Fitting a nanobody to a Micromonosporaceae glycosyltransferase

How does a binder grip a surface that is oily in one place and charged right beside it? This site on a glycosyltransferase from Micromonosporaceae pairs a helical patch of leucine and alanine with loops bearing both acidic and basic side chains. A partner has to cover the patch without stranding those charges away from water. Every structure and every effect on binding described here comes from computation, not experiment.

The target, possibly one domain of the enzyme, is: RAPPAPPPAPAPPPPPPPPPPPPRPTTAKGDYALILGRINPGKGQDLGARLAQQVGVPLVLAGPVGPYHRPADLTAAGDEARQNPDVRFFLDEVAPHVDGDLVRWVGTVAGQERDDLLAGARATLFPLRWEEPGGTAVVESLALGTPVVATSRGCLPELIEHGRTGLLTKDEEELGELLLAASLLDPGECRREAAVRFTPAVMAREYVRLYDQVRRRVPARHLQPA

The starting binder, a 124-residue nanobody, is: QVQLQESGGGLVQAGGSLRLSCAASEHTFSTYNLGWFRQAPGKEREFVAAINWSGDFAYYADSVKGRFTISRDNAKRTQYLQMSSLKPEDTAVYYCAAVAGRRGALRADQYDYWGQGTQVTVSS

Here is the predicted structure of the unmutated complex.
């Protein structure tokens, strides 16, 4: 683990940078949806898999199940793996939908493979069950030209412009239809909005805001959800 | 330059049906995402439906879902909005719209080409 860096200083006016190199997807858009992240109940991979099956949209699940980063590792682990609650969630609630055809679990991805998977998805799906403060995967998806389909929770309504860079709903049963509707969104607008809205200065302020919410402790009954 | 012309509007009783048509002047019609919007007096123009350039997917506003169907016939350079189970709340001027494929199609400000509108009036 690298030593902790001091928090960045309040930003002086930065020089206007040249435009960043456009994040150029090396992968053509495919017809699959992507859930990227650790597999657990809060991220809703079971819901996502069920709804993708309902509407016939291929779904890729990328991320670890507990300590298992590859499907073969989980298979080899046998019954002892079920001591981990996320493994139980996967085996009991997600795996019944993972048929290796329409819904596939590919394990953990990193580097260029991860970027290609994001860039090639018709949409990333965030079927979140509870409030989560992070938005890094959302920003990365948009920067790579991939619209976001999600339950309208946490910071997502602030990061996503409904009808332009993604589709948000308070009714999770609509997520399948919204995966289909993502074909009416423009990957170029996703990239453009990400380049404008998620500059280093904007991301630094968002990071500070999230840090302040955590520091004010639990329970956060007197704080607005953000 | 794409020119769009709506037709098929009129007066209809609640529960009735009506089909709107939108003819286009451009032979490259098949490369456009297409939409319908409506505007009631004193209200903002609102999204009704859109269909992608390939014709394989359509999306509807919640208020019309299950009652309206958008379709396209590229050979005739025409899109249609089939309206069923009409309600007085559907009374509005209906506009067809088009934008080049791969552009977004769910918001009015994304569309480059608009028809002049056709009045639909649903009596109770």
């Amino acid at each position: 683990r690298a030593p902790p860096a001091p928090p960045p200083a309040p930003a002086p006016p930065p020089p206007p940078p040249p435009p960043p190199p456009p994040p150029r997807p090396t992968t053509a858009k495919g017809d699959y949806a992507l859930i990227l992240g650790r597999i657990n109940p809060g991220k809703g991979q079971d819901l996502g898999a069920r709804l993708a099956q309902q509407v016939g949209v291929p779904l890729v699940l990328a991320g670890p199940v507990g300590p298992y980063h590859r499907p073969a590792d989980l298979t080899a682990a046998g019954d002892e793996a079920r001591q981990n609650p996320d493994v139980r969630f996967f085996l009991d609630e997600v795996a019944p939908h993972v048929d290796g055809d329409l819904v596939r679990w590919v394990g953990t991805v990193a580097g260029q493979e991860r970027d290609d998977l994001l860039a090639g998805a018709r949409a990333t799906l965030f079927p979140l069950r509870w409030e989560e403060p992070g938005g890094t995967a959302v920003v990365e998806s948009l920067a790579l030209g991939t619209p976001v389909v999600a339950t309208s929770r946490g910071c997502l309504p602030e990061l996503i412009e409904h009808g332009r860079t993604g589709l948000l709903t308070k009714d999770e049963e609509e997520l399948g239809e919204l995966l289909l509707a993502a074909s009416l969104l423009d990957p170029g607008e996703c990239r453009r909005e990400a380049a404008v809205r998620f500059t280093p200065a904007v991301m630094a302020r968002e990071y500070v805001r999230l840090y302040d919410q955590v520091r004010r402790r639990v329970p956060a009954r007197h704080l607005q959800p953000a | 330059q794409v020119q769009l012309q709506e037709s098929g509007g009129g007066l209809v009783q609640a529960g009735g049906s009506l089909r709107l048509s939108c003819a286009a002047s451009e032979h490259t019609f098949s490369t456009y995402n297409l939409g319908w919007f409506r505007q009631a007096p004193g209200k903002e123009r609102e999204f009704v439906a859109a269909i992608n350039w390939s014709g394989d997917f359509a999306y509807y506003a919640d208020s019309v879902k299950g009652r309206f169907t958008i379709s396209r016939d590229n050979a005739k350079r025409t899109q249609y909005l089939q309206m069923s189970s009409l309600k007085p709340e559907d009374t509005a001027v209906y506009y067809c719209a088009a934008v080049a494929g791969r552009r977004g199609a769910l918001r009015a400000d994304q569309y480059d080409y608009w028809g002049q509108g056709t009045q639909v009036t649903v009596s109770s």

Numbering runs sequentially along each chain and follows no antibody scheme. Each candidate makes one mutation in the binder and is compared with the parent sequence, the best design up to that point.

1. In the binder's CDR3 loop, Q110 forms a hydrogen bond with the target's E189. Is Q110->D predicted to weaken or strengthen the association? It weakens it greatly, and the model cannot place the binder reliably. Aspartate lacks glutamine's amide hydrogen bond donor and would bring a negative charge toward a glutamate, which probably turns an attraction into a repulsion.

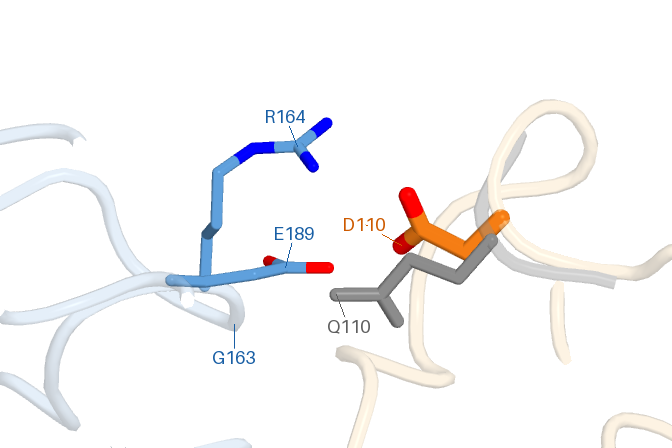
Q110->D laid onto the parent's pose near the target's G163, R164 and E189, with the old side chain gray, the new one orange and target residues blue. Dashes in these pictures mark polar contacts in a single prediction; the text goes by what most predictions agree on, which may be fewer bonds.

2. L106, also in CDR3, rests against the target's G163, L167 and L184. Does L106->F reduce the predicted hold on the target? Yes, the hold is sharply reduced, and no dependable binding arrangement emerges. Both side chains are hydrophobic, so shape is the likely trouble: a broad, rigid ring may not fit where a branched leucine does.

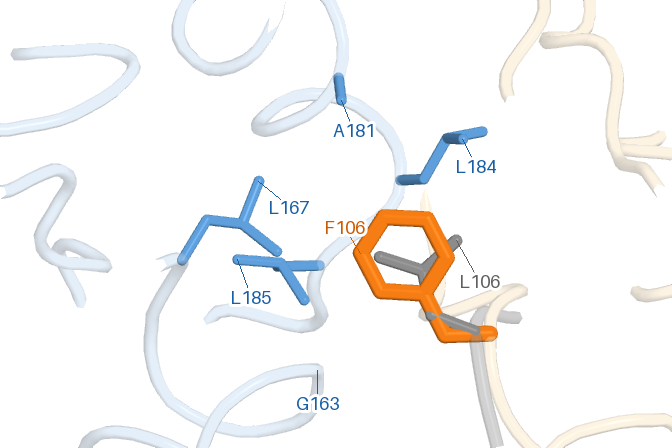
L106->F with the target's G163, L167, A181, L184 and L185.

3. R107 in CDR3 forms a salt bridge with the target's E161, hydrogen bonds to the backbone of H162, and lies against G163 and R164, close to the latter's positive charge. Is R107->S better, worse or a tie in predicted binding? Worse. Serine only grazes G163 and R164, and the binder's Q110 loses its bond to E189, although L106 gains contact with the target's L185. Serine is probably too small to cover this loop.

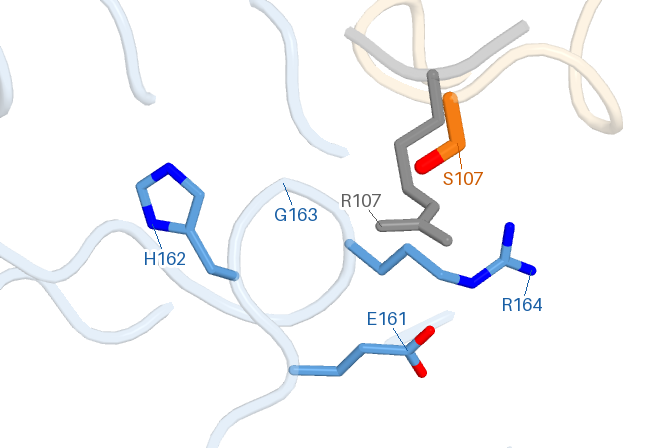
R107->S with the target's E161, H162, G163 and R164.

4. A50, in CDR2, just brushes the target's L184. After A50->G, is the binder expected to attach better than before? No, it attaches far less well, with its position on the target left uncertain. So faint a contact hardly explains the loss. Removing the methyl group may leave a gap or loosen the backbone that supports the binding surface.

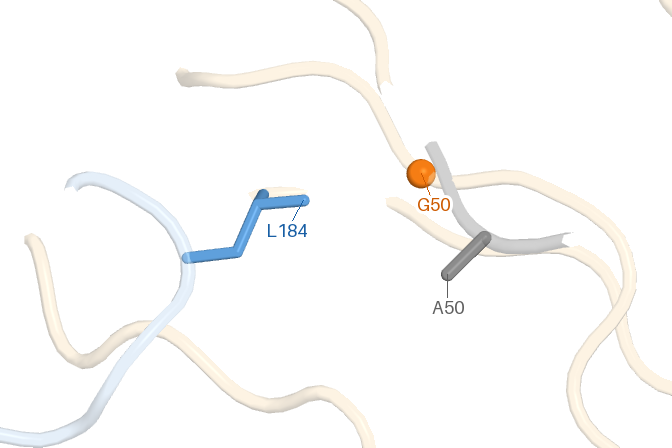
A50->G with the target's L184.

5. R103 in CDR3 makes only glancing contact with the target's L184 and D186. Would R103->T be an upgrade for predicted binding? No, it is a large downgrade, and no trustworthy pose is found. The light contacts give little explanation, but a long, positive side chain may be useful near the acidic D186, and threonine offers neither the reach nor the charge.

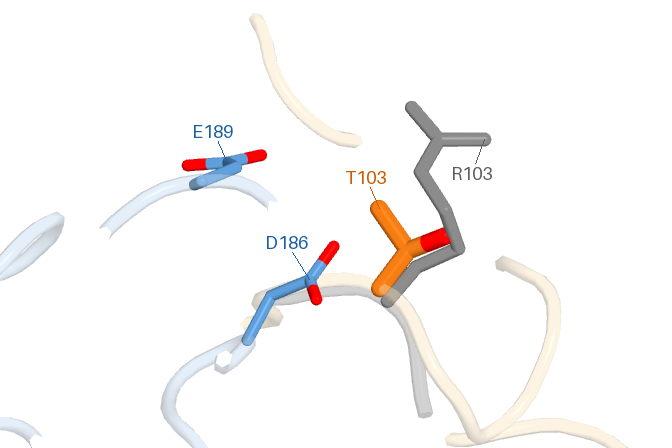
R103->T laid onto the parent's pose, with the target's D186 and E189.

6. Position 50 of the binder still holds alanine, at the edge of contact with the target's L184. Does A50->V weaken or strengthen the modelled association? It strengthens it, and V50 enters the parent sequence. Valine also touches L184 only lightly, so no new contact accounts for the gain. The order of glycine, alanine and valine suggests that a little more hydrophobic bulk fills space or steadies the binder here.

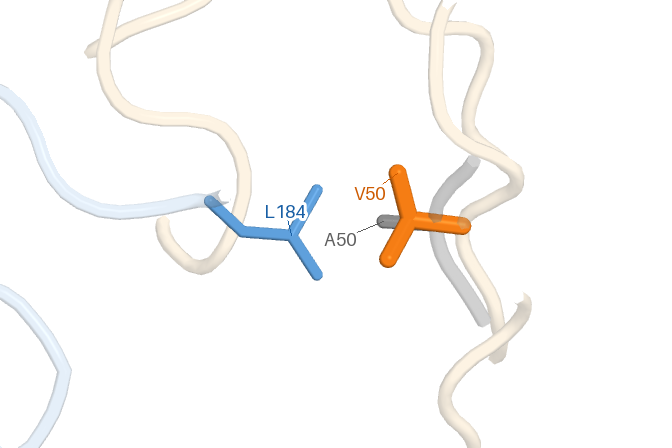
A50->V with the target's L184.

7. Y59 in CDR2 lies along the target's helix, against E177, L178 and A181. Is Y59->M expected to reduce how well the binder holds on? Yes, severely, and the model no longer settles on a pose. Methionine is hydrophobic but narrow and flexible, and it probably cannot replace the flat face that tyrosine presents to the helix.

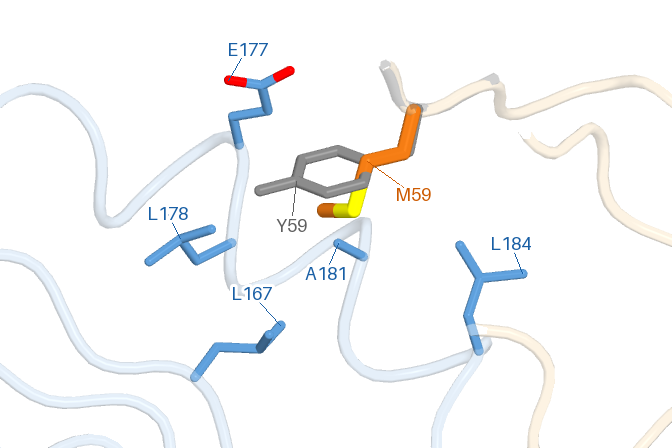
Y59->M laid onto the parent's pose, with the target's L167, E177, L178, A181 and L184.

8. Nearby in CDR2, F57 covers the target's L180, A181 and L184. Would you call F57->W better, worse or a tie in the prediction? Much worse, with no reliable placement of the binder. Tryptophan keeps the aromatic character, but its larger double ring may crowd a patch that phenylalanine already fits.

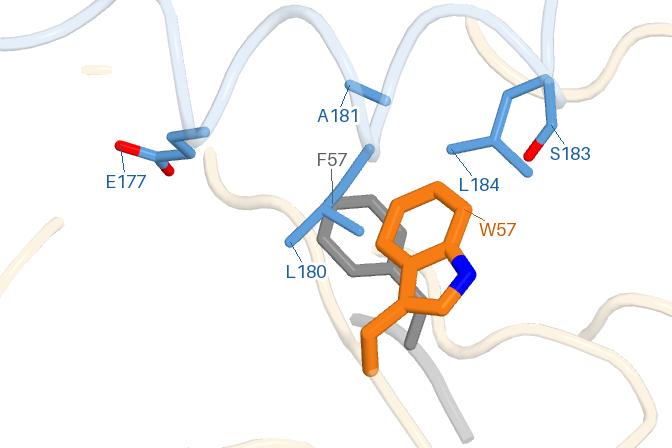
F57->W with the target's E177, L180, A181, S183 and L184.

9. D109 in CDR3 forms a salt bridge with the target's R164. With D109->N, does the modelled binder attach better? No, it attaches much less well. The pose shifts, and the asparagine merely skims the target's P14. Since the two side chains are nearly the same size, the lost negative charge is the likely cause.

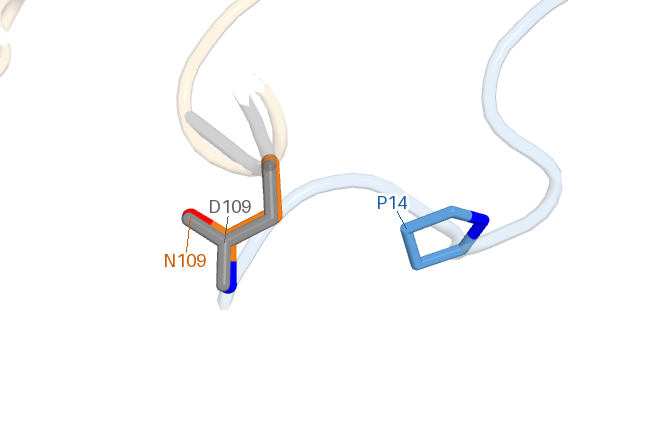
D109->N with the old binder laid onto the new pose, showing the target's P14.

10. The binder's Y59 still spans the target's E177, L178 and A181. Suppose someone swaps in Y59->I: is that a predicted upgrade? No, it is a steep downgrade, and the binding arrangement becomes uncertain. With both methionine and isoleucine faring poorly, hydrophobicity alone seems insufficient. The ring, its hydroxyl or both may matter, and these candidates do not separate the two.

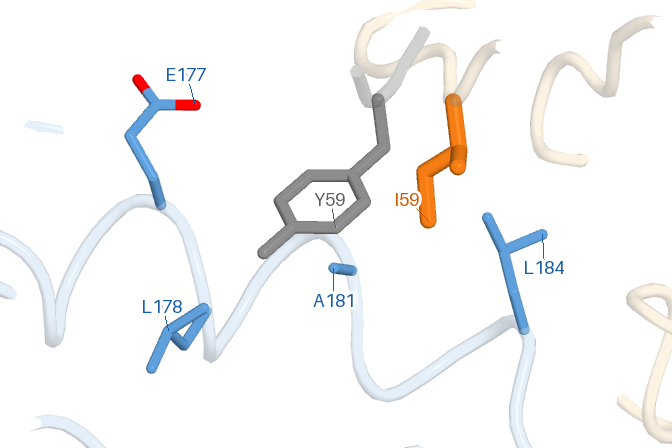
Y59->I with the target's E177, L178, A181 and L184.

11. The mutation D109->E lengthens the binder side chain that pairs with the target's R164 while keeping its charge. Does it weaken or strengthen the computed association? It weakens it greatly. Glutamate makes no lasting contact with the target, and the binder's L106 loses touch with G163, though Y59 gains contact with L184. Together with the asparagine result, this suggests that the salt bridge needs both the charge and the short reach of aspartate.

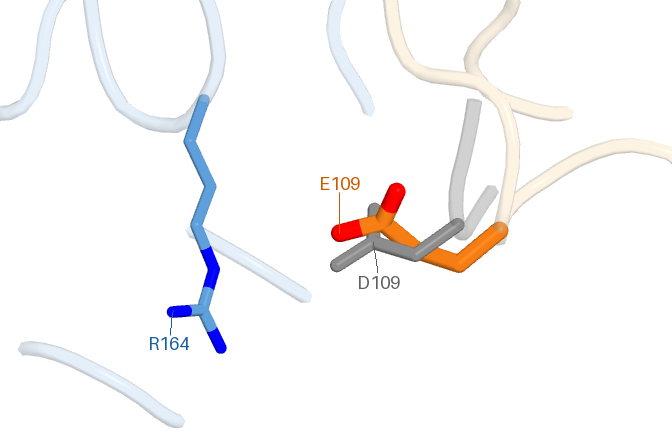
D109->E with the target's R164.

12. R102 in CDR3 has only a passing contact with the target's D186. Does R102->G reduce the predicted hold? No, the hold becomes firmer, and G102 joins V50 in the parent sequence. Glycine lies at the fringe of the target's L185, D186 and P187, contacts too slight to explain the gain. Shedding a bulky side chain, or freeing the backbone, may let the loop settle more comfortably.

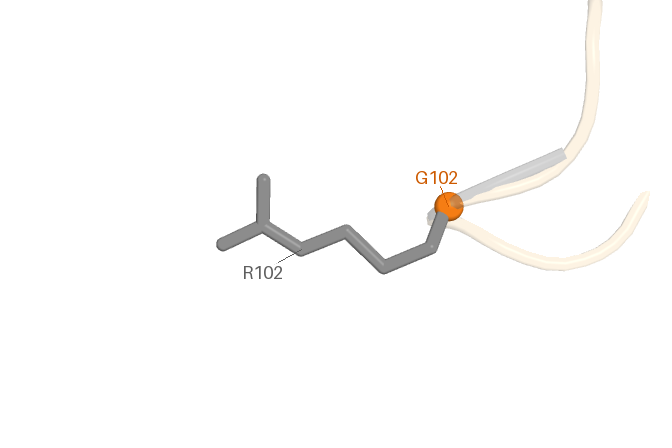
R102->G, with no target residue close enough to be drawn.

13. In the current parent sequence, L106 sits against the target's G163 and L184. Is L106->V predicted to be better, worse or a tie? Far worse, and the model finds no convincing pose. Valine is shorter and branches nearer the backbone, so it probably cannot reach the same surface. As the larger phenylalanine also fares badly, this spot appears closely matched to leucine.

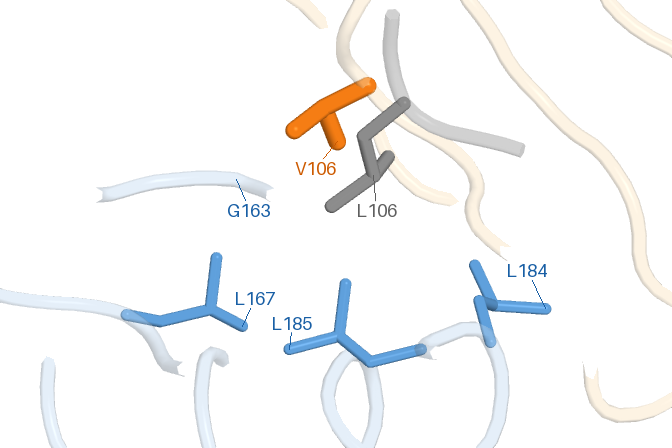
L106->V with the target's G163, L167, L184 and L185.

14. The binder's R107 still has its salt bridge to the target's E161, its hydrogen bond to the H162 backbone, and its place against G163 and the like-charged R164. After R107->L, is the binder expected to attach better? Yes, it attaches better, and L107 is carried into the parent sequence. Leucine gives up both polar bonds but stays snug against G163 and R164. It probably gains by preserving that cover while removing the repulsion between the arginines. Serine removes the repulsion too, but leaves the surface largely bare.

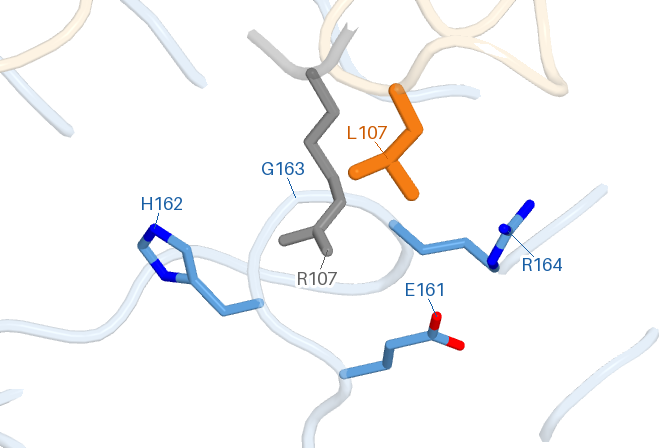
R107->L with the target's E161, H162, G163 and R164.

15. L107 now provides the binder's cover over the target's G163 and R164. Would L107->S be an upgrade for modelled binding? No, it is a large downgrade. The pose shifts and serine scarcely reaches either residue, while the binder's L106 picks up contact with the target's L185. Both residues in this swap are uncharged, which supports the idea that nonpolar bulk is what counts here.

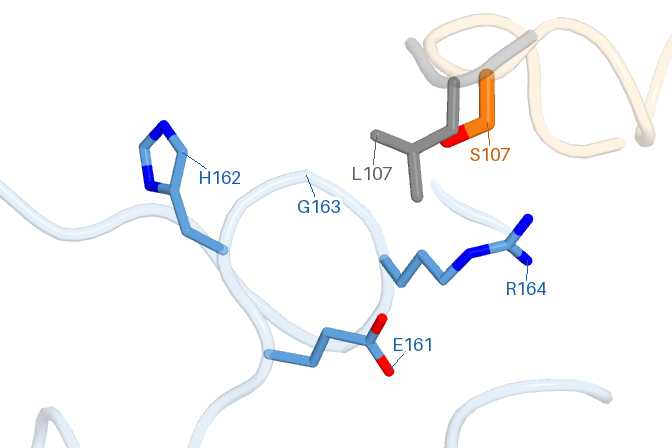
L107->S with the target's E161, H162, G163 and R164.

16. G104 in CDR3 lies in light contact with the target's L184, L185, D186 and E189. Is G104->K predicted to weaken or strengthen the association? It weakens it greatly, leaving no well-defined pose. The nearby acids might seem to invite a lysine, but there may be no room for its side chain, or the loop may need a backbone shape that glycine adopts most easily.

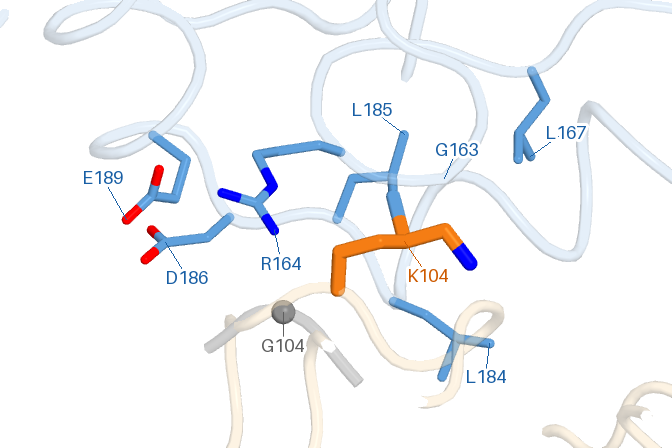
G104->K with the target's G163, R164, L167, L184, L185, D186 and E189.

The best design overall is candidate 14, which carries A50->V + R102->G + R107->L. Its predicted binding is far better than that of the starting nanobody, and its interface is modelled with confidence.

Its sequence is: QVQLQESGGGLVQAGGSLRLSCAASEHTFSTYNLGWFRQAPGKEREFVAVINWSGDFAYYADSVKGRFTISRDNAKRTQYLQMSSLKPEDTAVYYCAAVAGGRGALLADQYDYWGQGTQVTVSS

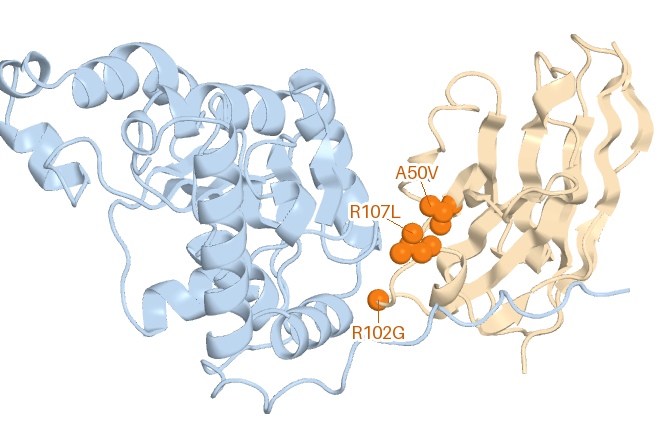
The whole final complex, with the target pale blue, the binder pale orange and the side chains that differ from the start as orange spheres.

What, then, does this target want? The predictions favor closely fitted hydrophobic cover over its helix. In the final model the binder's Y59 lies against E177, L178 and A181, and F57 against L180, A181 and L184. The target's L184 is the hub: V50, A105 and L106 also press against it, and A105 forms a backbone hydrogen bond with it. Over the target's G163 and R164, the favored residue at binder position 107 is leucine, ahead of arginine despite the latter's polar bonds.

Around this core, the predictions favor well-placed polar partners. The binder's D109 pairs with the target's R164, Q110 hydrogen bonds to E189, and R103 forms a salt bridge with D186 in the final model. The binder's K65 also pairs with E177, though no candidate tests it. Glycine is the preferred residue among those tried at binder positions 102 and 104.

The predictions argue against an acid facing the target's E189, and against shrinking the binder's side chains at 50, 103 and 107. They also discourage a larger ring at 57, an aliphatic replacement at 59, a change of size at 106, and a longer or uncharged residue at 109. At this site, a side chain of the same chemical family is often a poor substitute, most likely because length and shape matter as much as chemistry.